# Reading an interface through mutations: a minibinder against a streptococcal nucleotidyl transferase domain

The target is a polymerase nucleotidyl transferase domain-containing protein from Streptococcus, and the sequence used here may be just one domain of it. The site spans a helix rich in histidines and aromatic residues, the strands beside it, and loops bearing charged side chains.

Target sequence: MTLAKLHFNDQGNLNGGILTNISLAQIQSTLVDNFPNSTTRTRNFQALSTFLKNLDSNIITRIWLDGSFCTQKENPKDIDVLLFFKHSPDIEKYLKDIKEKASTCLDIYQIGDKDHIEKTRPIYSHMAHNETYWMGQFGFDRNRNHKGIIELKTENLK

The binder has 66 residues and meets this site with two helices.

Starting sequence: DDDDDDEYRRWRRRQLLKNIKVNMKLFNKLEEKKKKGDSDDDDDADLRYVFNSIVDFLKRFKKELQ

Modelled complex:
């Protein structure tokens, strides 16, 4: 699989659909270091890095990043973060715990990861539908132009 | 501000409501299975997941109204 590269298009959005194989170093370089006059981006990235460091990769399998942080906006107020979790009877307690510890710079959402549930279960199609919903929310701007979504696999963040 | 476009905000709210409706259909299906005594531990976990998903989307809908 070819490494995706982060770059902005003419609308100021990240180019590409779901951008995979992106490292935290690439995010820092493109979305933080390229904005030396930003008053928010360093703080936002530090909050993100701390949050990601504390995730259990056996529970949170992948993450989508989007929002104005992933555009050319100079001072985004926060980072939109979608967590994909392995569905289990005890997941609610874990999600509550990690969200309570997270910085308010992170706008955190969560869905079950369809790739970690049997496809024959009725809940699989529900999880697939929710992923499509968030793809629509994160993947387009207000003029329905494409907006790239950064996907991080939690196991690759160690 | 990117979130201030009235047409875009109405579209976002409509998508949220459509998603809630889909979740409600599955919730009702799982709840009926439980009422009949046909549910197991996996079905109970699924019911809680769908319920919490609905609650989360409703909270987001409330934020969109503010």
């Amino acid at each position: 699989m070819t490494l995706a590269k982060l770059h902005f298009n003419d609308q100021g959005n990240l180019n590409g659909g779901i951008l995979t194989n992106i490292s935290l170093a690439q995010i820092q370089s493109t979305l933080v270091d390229n904005f030396p006059n930003s008053t928010t981006r360093t703080r936002n990235f530090q909050a993100l890095s701390t949050f990601l460091k504390n995730l259990d990769s056996n529970i949170i399998t992948r993450i989508w990043l989007d929002g104005s942080f992933c555009t050319q906006k100079e001072n985004p107020k926060d980072i939109d973060v979608l967590l994909f979790f392995k569905h289990s009877p005890d997941i609610e307690k874990y999600l509550k715990d990690i969200k309570e510890k997270a910085s308010t710079c992170l706008d955190i959402y969560q869905i079950g990861d369809k790739d970690h549930i049997e496809k024959t279960r009725p809940i699989y199609s529900h999880m697939a539908h929710n992923e499509t919903y968030w793809m629509g929310q994160f993947g387009f701007d207000r003029n329905r132009n494409h907006k790239g979504i950064i996907e991080l696999k939690t196991e690759n963040l160690k | 501000d990117d979130d201030d476009d009235d047409e875009y905000r109405r579209w976002r709210r409509r998508q949220l409501l459509k998603n809630i409706k889909v979740n409600m259909k599955l919730f009702n299906k799982l709840e009926e299975k439980k009422k009949k005594g046909d549910s197991d531990d996996d079905d109970d976990a699924d019911l809680r997941y769908v319920f919490n998903s609905i609650v989360d989307f409703l909270k987001r809908f409330k934020k969109e109204l503010q």

Every structure and outcome below is a computed prediction, and none has been checked by experiment. Each mutant is compared with the parent sequence, the best design up to that point. Mutations are always in the binder.

## F57Y

Q: Binder F57, in helix 2, rests against target N130, Y133 and W134. What does adding a hydroxyl with F57Y do?

A: Predicted binding is about the same. The tyrosine keeps the aromatic contacts and hydrogen-bonds to target N130 and W134. Those bonds may only repay the cost of taking the hydroxyl out of water. F57 stays.

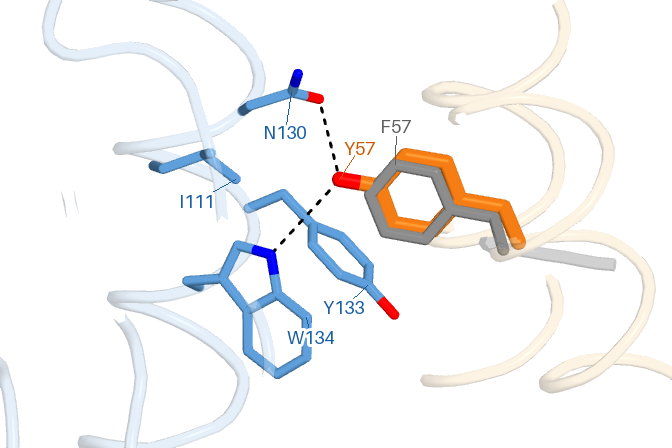
F57Y, with the old side chain in gray, the new one in orange, and target I111, N130, Y133 and W134 in blue. In every panel, a dashed line is a polar contact in that particular model; only those that persist from model to model count as bonds in the text.

## Y8H

Q: In helix 1, binder Y8 lies against target R142. How does the smaller ring of Y8H fare?

A: Predicted affinity hardly moves. Histidine still meets target R142, suggesting that either ring serves, and binder Y49 gains a hydrogen bond to target N130. The mutation is not kept.

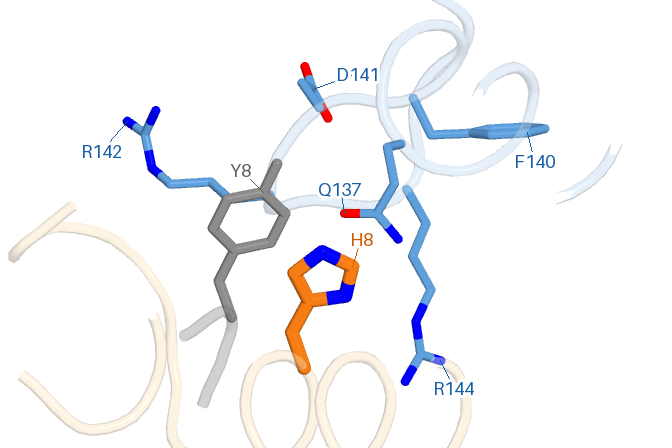
Y8H beside target Q137, F140, D141, R142 and R144.

## D2Y

Q: Binder D2, in the N-terminal loop, forms a salt bridge with target R142. What happens when D2Y removes its charge?

A: There is little change in predicted binding, and D2 remains. The tyrosine cannot be placed reliably. A salt bridge from a probably mobile chain end may be worth little.

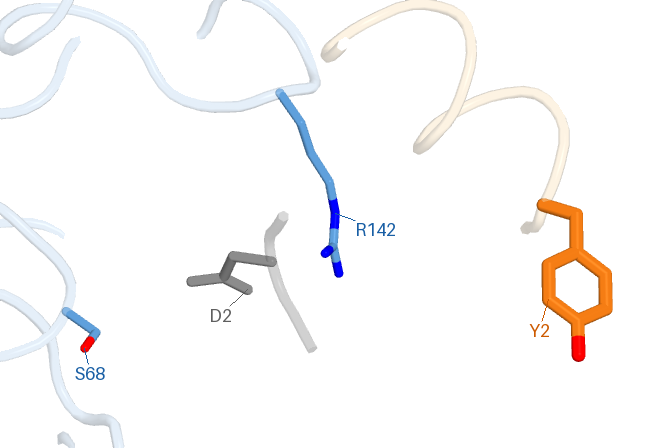
D2Y overlaid on the parent's pose, with target S68 and R142.

## L26W

Q: Binder L26, in helix 1, touches target P122, I123 and H126. What follows when L26W puts an indole ring there?

A: Predicted binding is much stronger, and L26W enters the parent sequence. Tryptophan lies against target P122, S125 and H126, and its broad face probably covers the proline and histidine rings better than leucine can. Elsewhere, binder N23 gains a hydrogen bond to target N130, while binder L16 leaves target Y133.

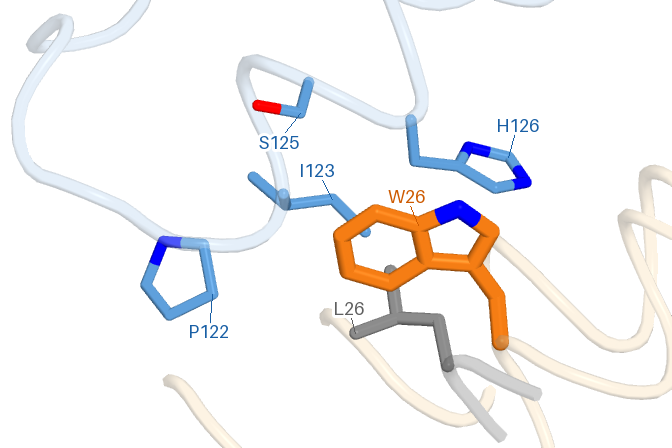
L26W with target P122, I123, S125 and H126.

## F57Y on the L26W parent

Q: Binder F57 still contacts target N130, Y133 and W134. How does F57Y do alongside L26W?

A: Again, predicted affinity holds level. The ring keeps its neighbors and adds hydrogen bonds to target N130 and W134, and binder Y49 also bonds to N130. Extra hydrogen bonds need not bring a net gain, and F57 is retained.

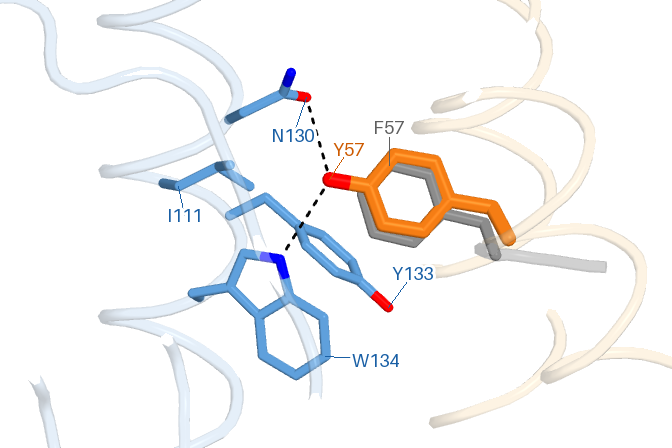
F57Y among target I111, N130, Y133 and W134.

## Q15H

Q: Binder Q15, in helix 1, only grazes target Y133 and Q137. What comes of introducing a polar ring with Q15H?

A: Predicted binding is essentially unchanged, so Q15 stays. Histidine settles against target Y133 and G136 and hydrogen-bonds to Q137. The contacts do not explain why this closer fit brings no benefit.

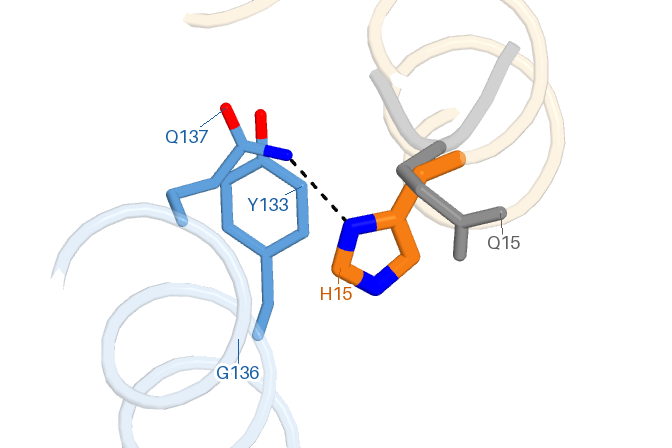
Q15H near target Y133, G136 and Q137.

## W26K

Q: Binder W26 covers target P122, S125 and H126. What if W26K substitutes a flexible, charged chain?

A: Predicted affinity falls, and W26 is kept. Lysine touches target H126 and hydrogen-bonds to the backbone of S125, but loses P122. As with leucine, the likely shortfall is the lack of a broad, flat surface.

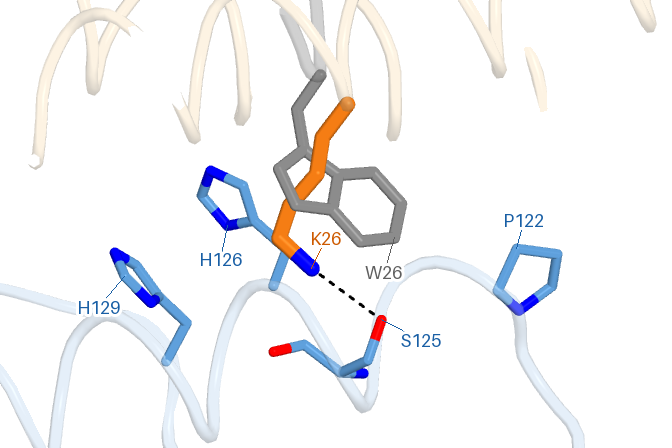
W26K with target P122, S125, H126 and H129.

## Y49F

Q: Binder Y49, in helix 2, nestles among target F85, H87, G112, I123, H126 and M127, and hydrogen-bonds to the G112 backbone. What does removing its hydroxyl with Y49F do?

A: The mutant roughly matches the parent sequence in predicted binding and is set aside. Phenylalanine loses the hydrogen bond but touches the same pocket residues, with small contact shifts elsewhere. The ring appears to do most of the work.

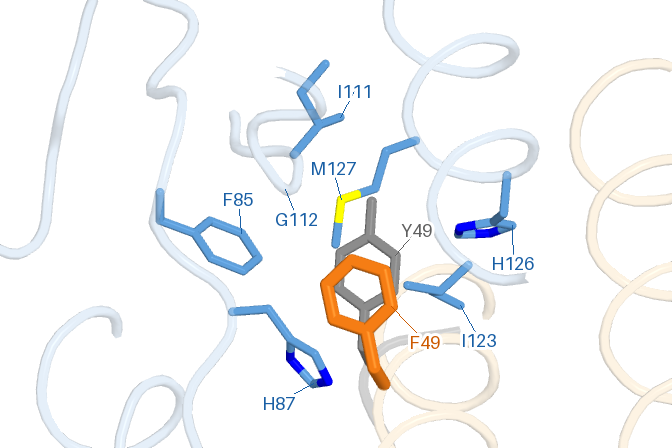
Y49F amid target F85, H87, G112, I123, H126 and M127.

## V22L

Q: Binder V22, in helix 1, leans on target H129. How does the extra carbon of V22L play out?

A: Predicted binding is weaker, so V22 remains. Leucine still meets target H129, but binder N23 loses its bond to target N130 and binder N52 its packing against target E92. Binder K59 also nears the like-charged target K99. These shifts may outweigh new contacts from binder R12 and L16, though the cause is unclear.

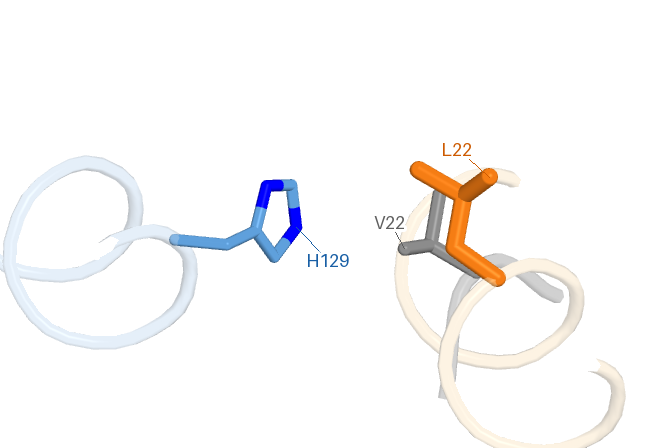
V22L next to target H129.

## R12E

Q: Binder R12, in helix 1, makes only glancing contact with target Q137. What does reversing its charge with R12E do?

A: Predicted affinity falls, and R12 stays. Glutamate likewise just brushes target Q137, and binder R60 gains a hydrogen bond to target Y133, so the contacts do not explain the loss. Arginine's charge or hydrogen-bonding reach may matter more than this pose shows.

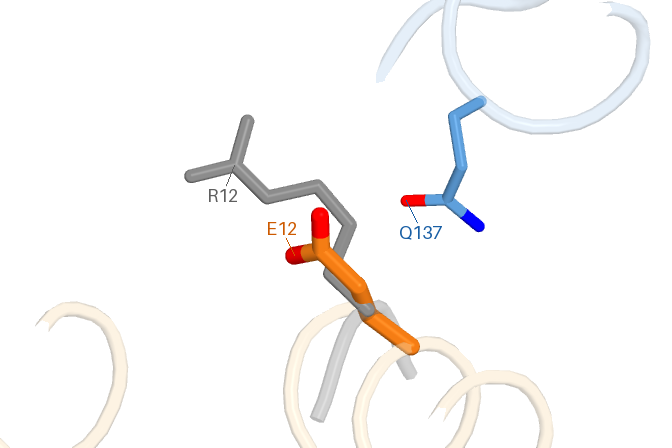
R12E beside target Q137.

## Y49W

Q: Binder Y49 occupies the pocket lined by target F85, H87, G112, I123, H126 and M127. What happens with the larger ring of Y49W?

A: The result is weaker predicted binding, and Y49 is retained. Tryptophan loses target I123, H126 and the G112 hydrogen bond, while binder A45 parts from target P89. Since phenylalanine manages without that bond, shape is the likelier problem.

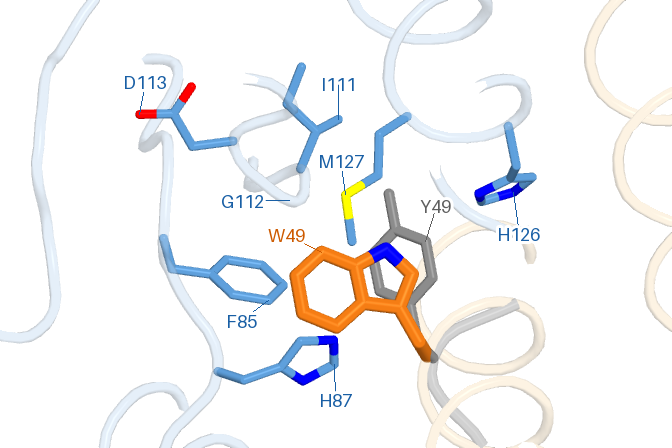
Y49W amid target F85, H87, G112, H126 and M127.

## Q15T

Q: Binder Q15 sits at the edge of reach of target Y133 and Q137. How does the short, branched side chain of Q15T compare?

A: No real difference appears in predicted affinity, and Q15 stays. Threonine rests on target Y133, and binder D5 gains a salt bridge with target R142. Taken with Q15H, this suggests a tolerant position.

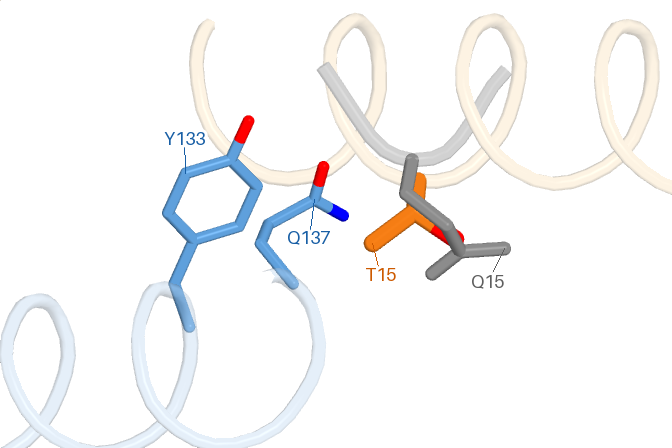
Q15T with target Y133 and Q137.

## R48K

Q: Binder R48, in helix 2, forms a salt bridge with target E92 and hydrogen-bonds to the backbone of target P89. What does R48K do?

A: Predicted binding stays about level, and R48 is kept. Lysine only skims those residues, while binder D5 pairs with target R142. Either the arginine's bonds contribute little or the distant gain offsets their loss.

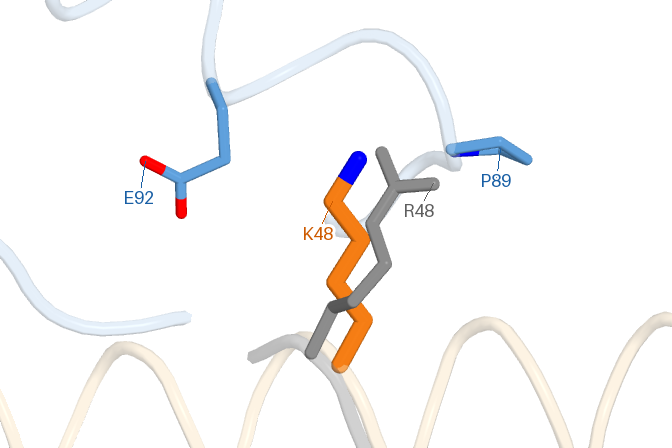
R48K near target P89 and E92.

## A45L

Q: Binder A45, in helix 2, touches target P89 with its methyl group. What comes of enlarging it with A45L?

A: Predicted affinity rises sharply, and the parent sequence becomes L26W/A45L. Leucine reaches target H87 and S88 as well as P89, probably filling space that alanine leaves empty along this loop. Other contacts shift too: binder R12 gains a hydrogen bond to target Q137, for example, while binder D56 loses its bond to target Q110.

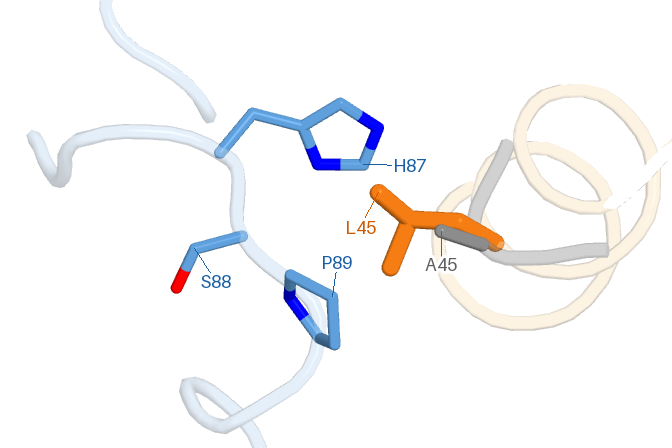
A45L with target H87, S88 and P89.

## N23F

Q: Binder N23, in helix 1, touches target H126 and hydrogen-bonds to target H126 and N130. What happens when N23F exchanges its amide for a nonpolar ring?

A: Predicted binding is stronger, and N23F joins L26W/A45L in the parent sequence. Phenylalanine lies against target H129 and N130, and burying this surface may be worth more than bonds that water could also supply. Farther along the helix, binder D5 and E7 form salt bridges with target R142 and R144, respectively, and binder W11 meets target F140, while some neighboring contacts lapse.

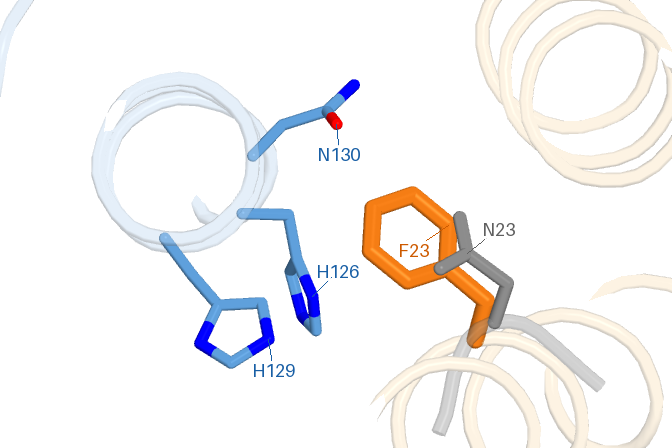
N23F beside target H126, H129 and N130.

## F57Y on the N23F/L26W/A45L parent

Q: Binder F57 contacts target Y133 and W134, and now shares target N130 with binder F23. What does F57Y do in this setting?

A: This time predicted affinity falls, so F57 stays. Tyrosine hydrogen-bonds to target N130 but not to W134. Binder S53 also bonds to N130, while the links from binder Q15 to target Q137 and binder D42 to target R121 lose their polar bonds. The hydroxyl, tolerated earlier, may be harder to accommodate with F23 nearby.

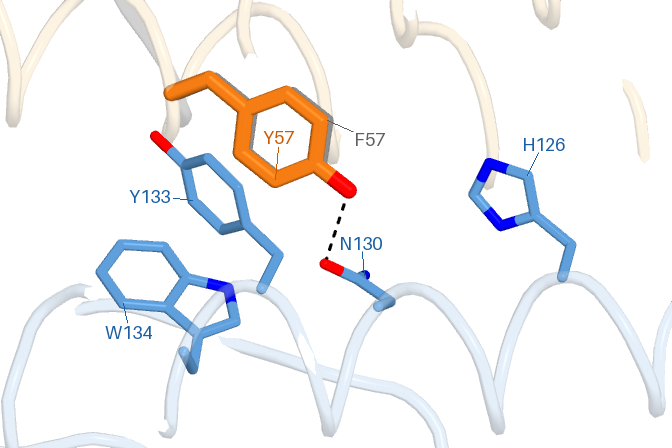
F57Y among target H126, N130, Y133 and W134.

## V22L on the N23F/L26W/A45L parent

Q: Binder V22 and F23 now both touch target H129. How does V22L fare here?

A: Predicted binding is much the same, and V22 remains. Leucine keeps target H129 while binder F23 loses it, so the neighbors may simply trade surface. The same mutation can have different effects in different parents.

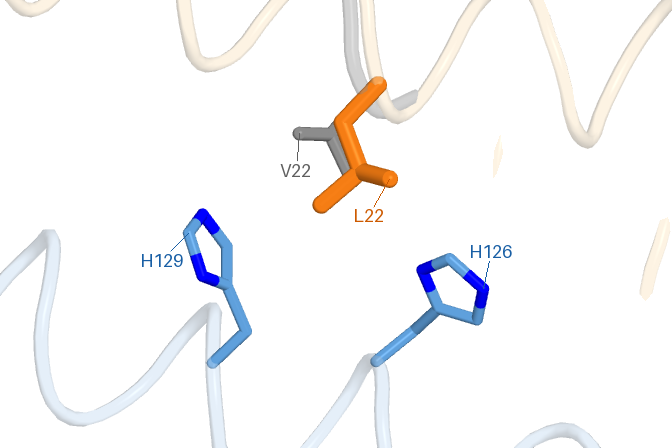
V22L with target H126 and H129.

## S53N

Q: Binder S53, in helix 2, scarcely reaches target N130. What follows when S53N supplies a longer polar side chain?

A: Predicted binding is far weaker, and S53 is kept. Asparagine does hydrogen-bond to target N130, and binder D56 and R60 gain bonds too. However, binder W11 loses target F140, and binder R12 loses contacts with target G136 and Q137. Extra bulk here may nudge helix 1 out of position.

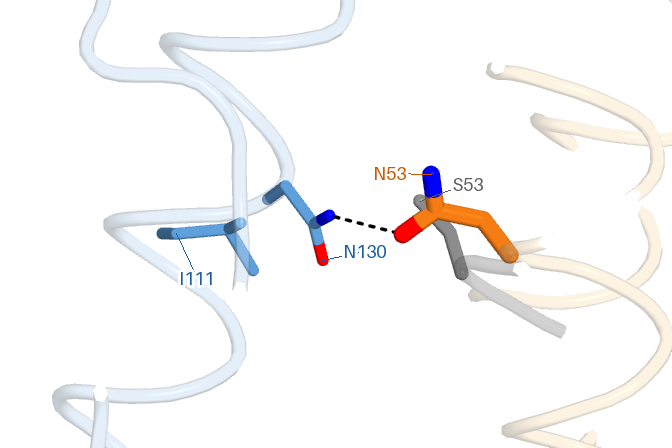
S53N near target I111 and N130.

## R12L

Q: In this parent sequence, binder R12 lies along target Q137 and hydrogen-bonds to the backbone of target G136, Q137 and F140. What does the hydrophobic replacement R12L do?

A: Predicted affinity falls steeply, and R12 stays. Leucine finds no lasting contact with the target, and binder E7 and Y8 lose their holds on target R144 and R142, despite some added packing elsewhere. Arginine probably anchors this end of the helix by donating hydrogen bonds, which neither a leucine nor a glutamate side chain can do.

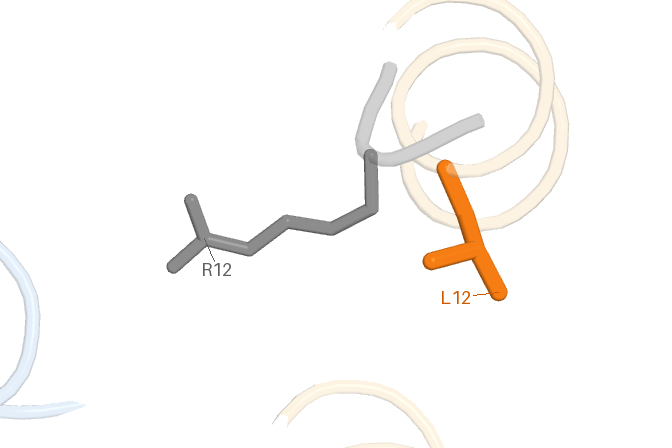
R12L, with the parent binder overlaid on the mutant's pose and no target residue near enough to draw.

## The resulting design

The best design carries N23F/L26W/A45L. Its predicted binding is much stronger than that of the starting sequence, and its interface is modelled with confidence.

Final sequence: DDDDDDEYRRWRRRQLLKNIKVFMKWFNKLEEKKKKGDSDDDDDLDLRYVFNSIVDFLKRFKKELQ

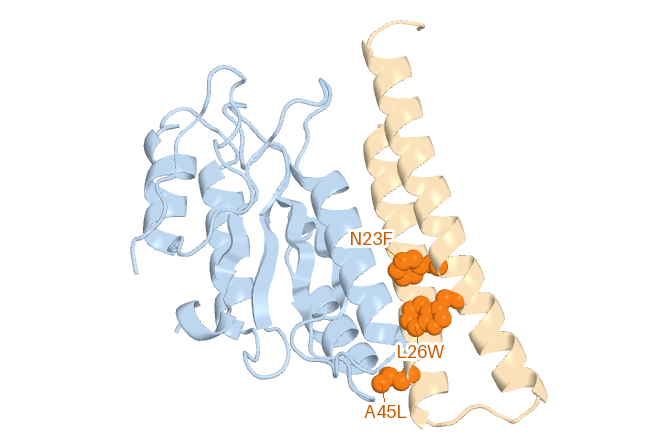
The whole complex, with the target in pale blue, the binder in pale orange and the N23F/L26W/A45L side chains as orange spheres.

## What this target wants from a binder

The predictions favor well-fitted nonpolar surface. The largest gains come from tryptophan at binder position 26, against target I123 and H126 in the final model, and leucine at 45, against target H87, S88 and P89. Phenylalanine at 23 adds a smaller gain over target H129 and N130.

They also favor keeping several original binder residues. Position 49 suits a six-membered aromatic ring, with or without a hydroxyl, in the pocket around target F85 and M127. Position 57 suits phenylalanine against target Y133 and W134, position 12 an arginine that reaches the target backbone around Q137, and position 53 a small serine. Salt bridges surround this core, including binder D46 with target R121 and binder R60 with target D66 and D80, but no mutant tests those pairs. Binder positions 2, 8, 15 and 48 tolerate the replacements tried.

The predictions argue against glutamate or leucine at binder position 12, lysine at 26, tryptophan at 49 and asparagine at 53. Leucine at 22 and tyrosine at 57 are neutral or harmful, depending on the parent sequence. On this target, an added hydrogen bond is by itself a poor guide to predicted affinity.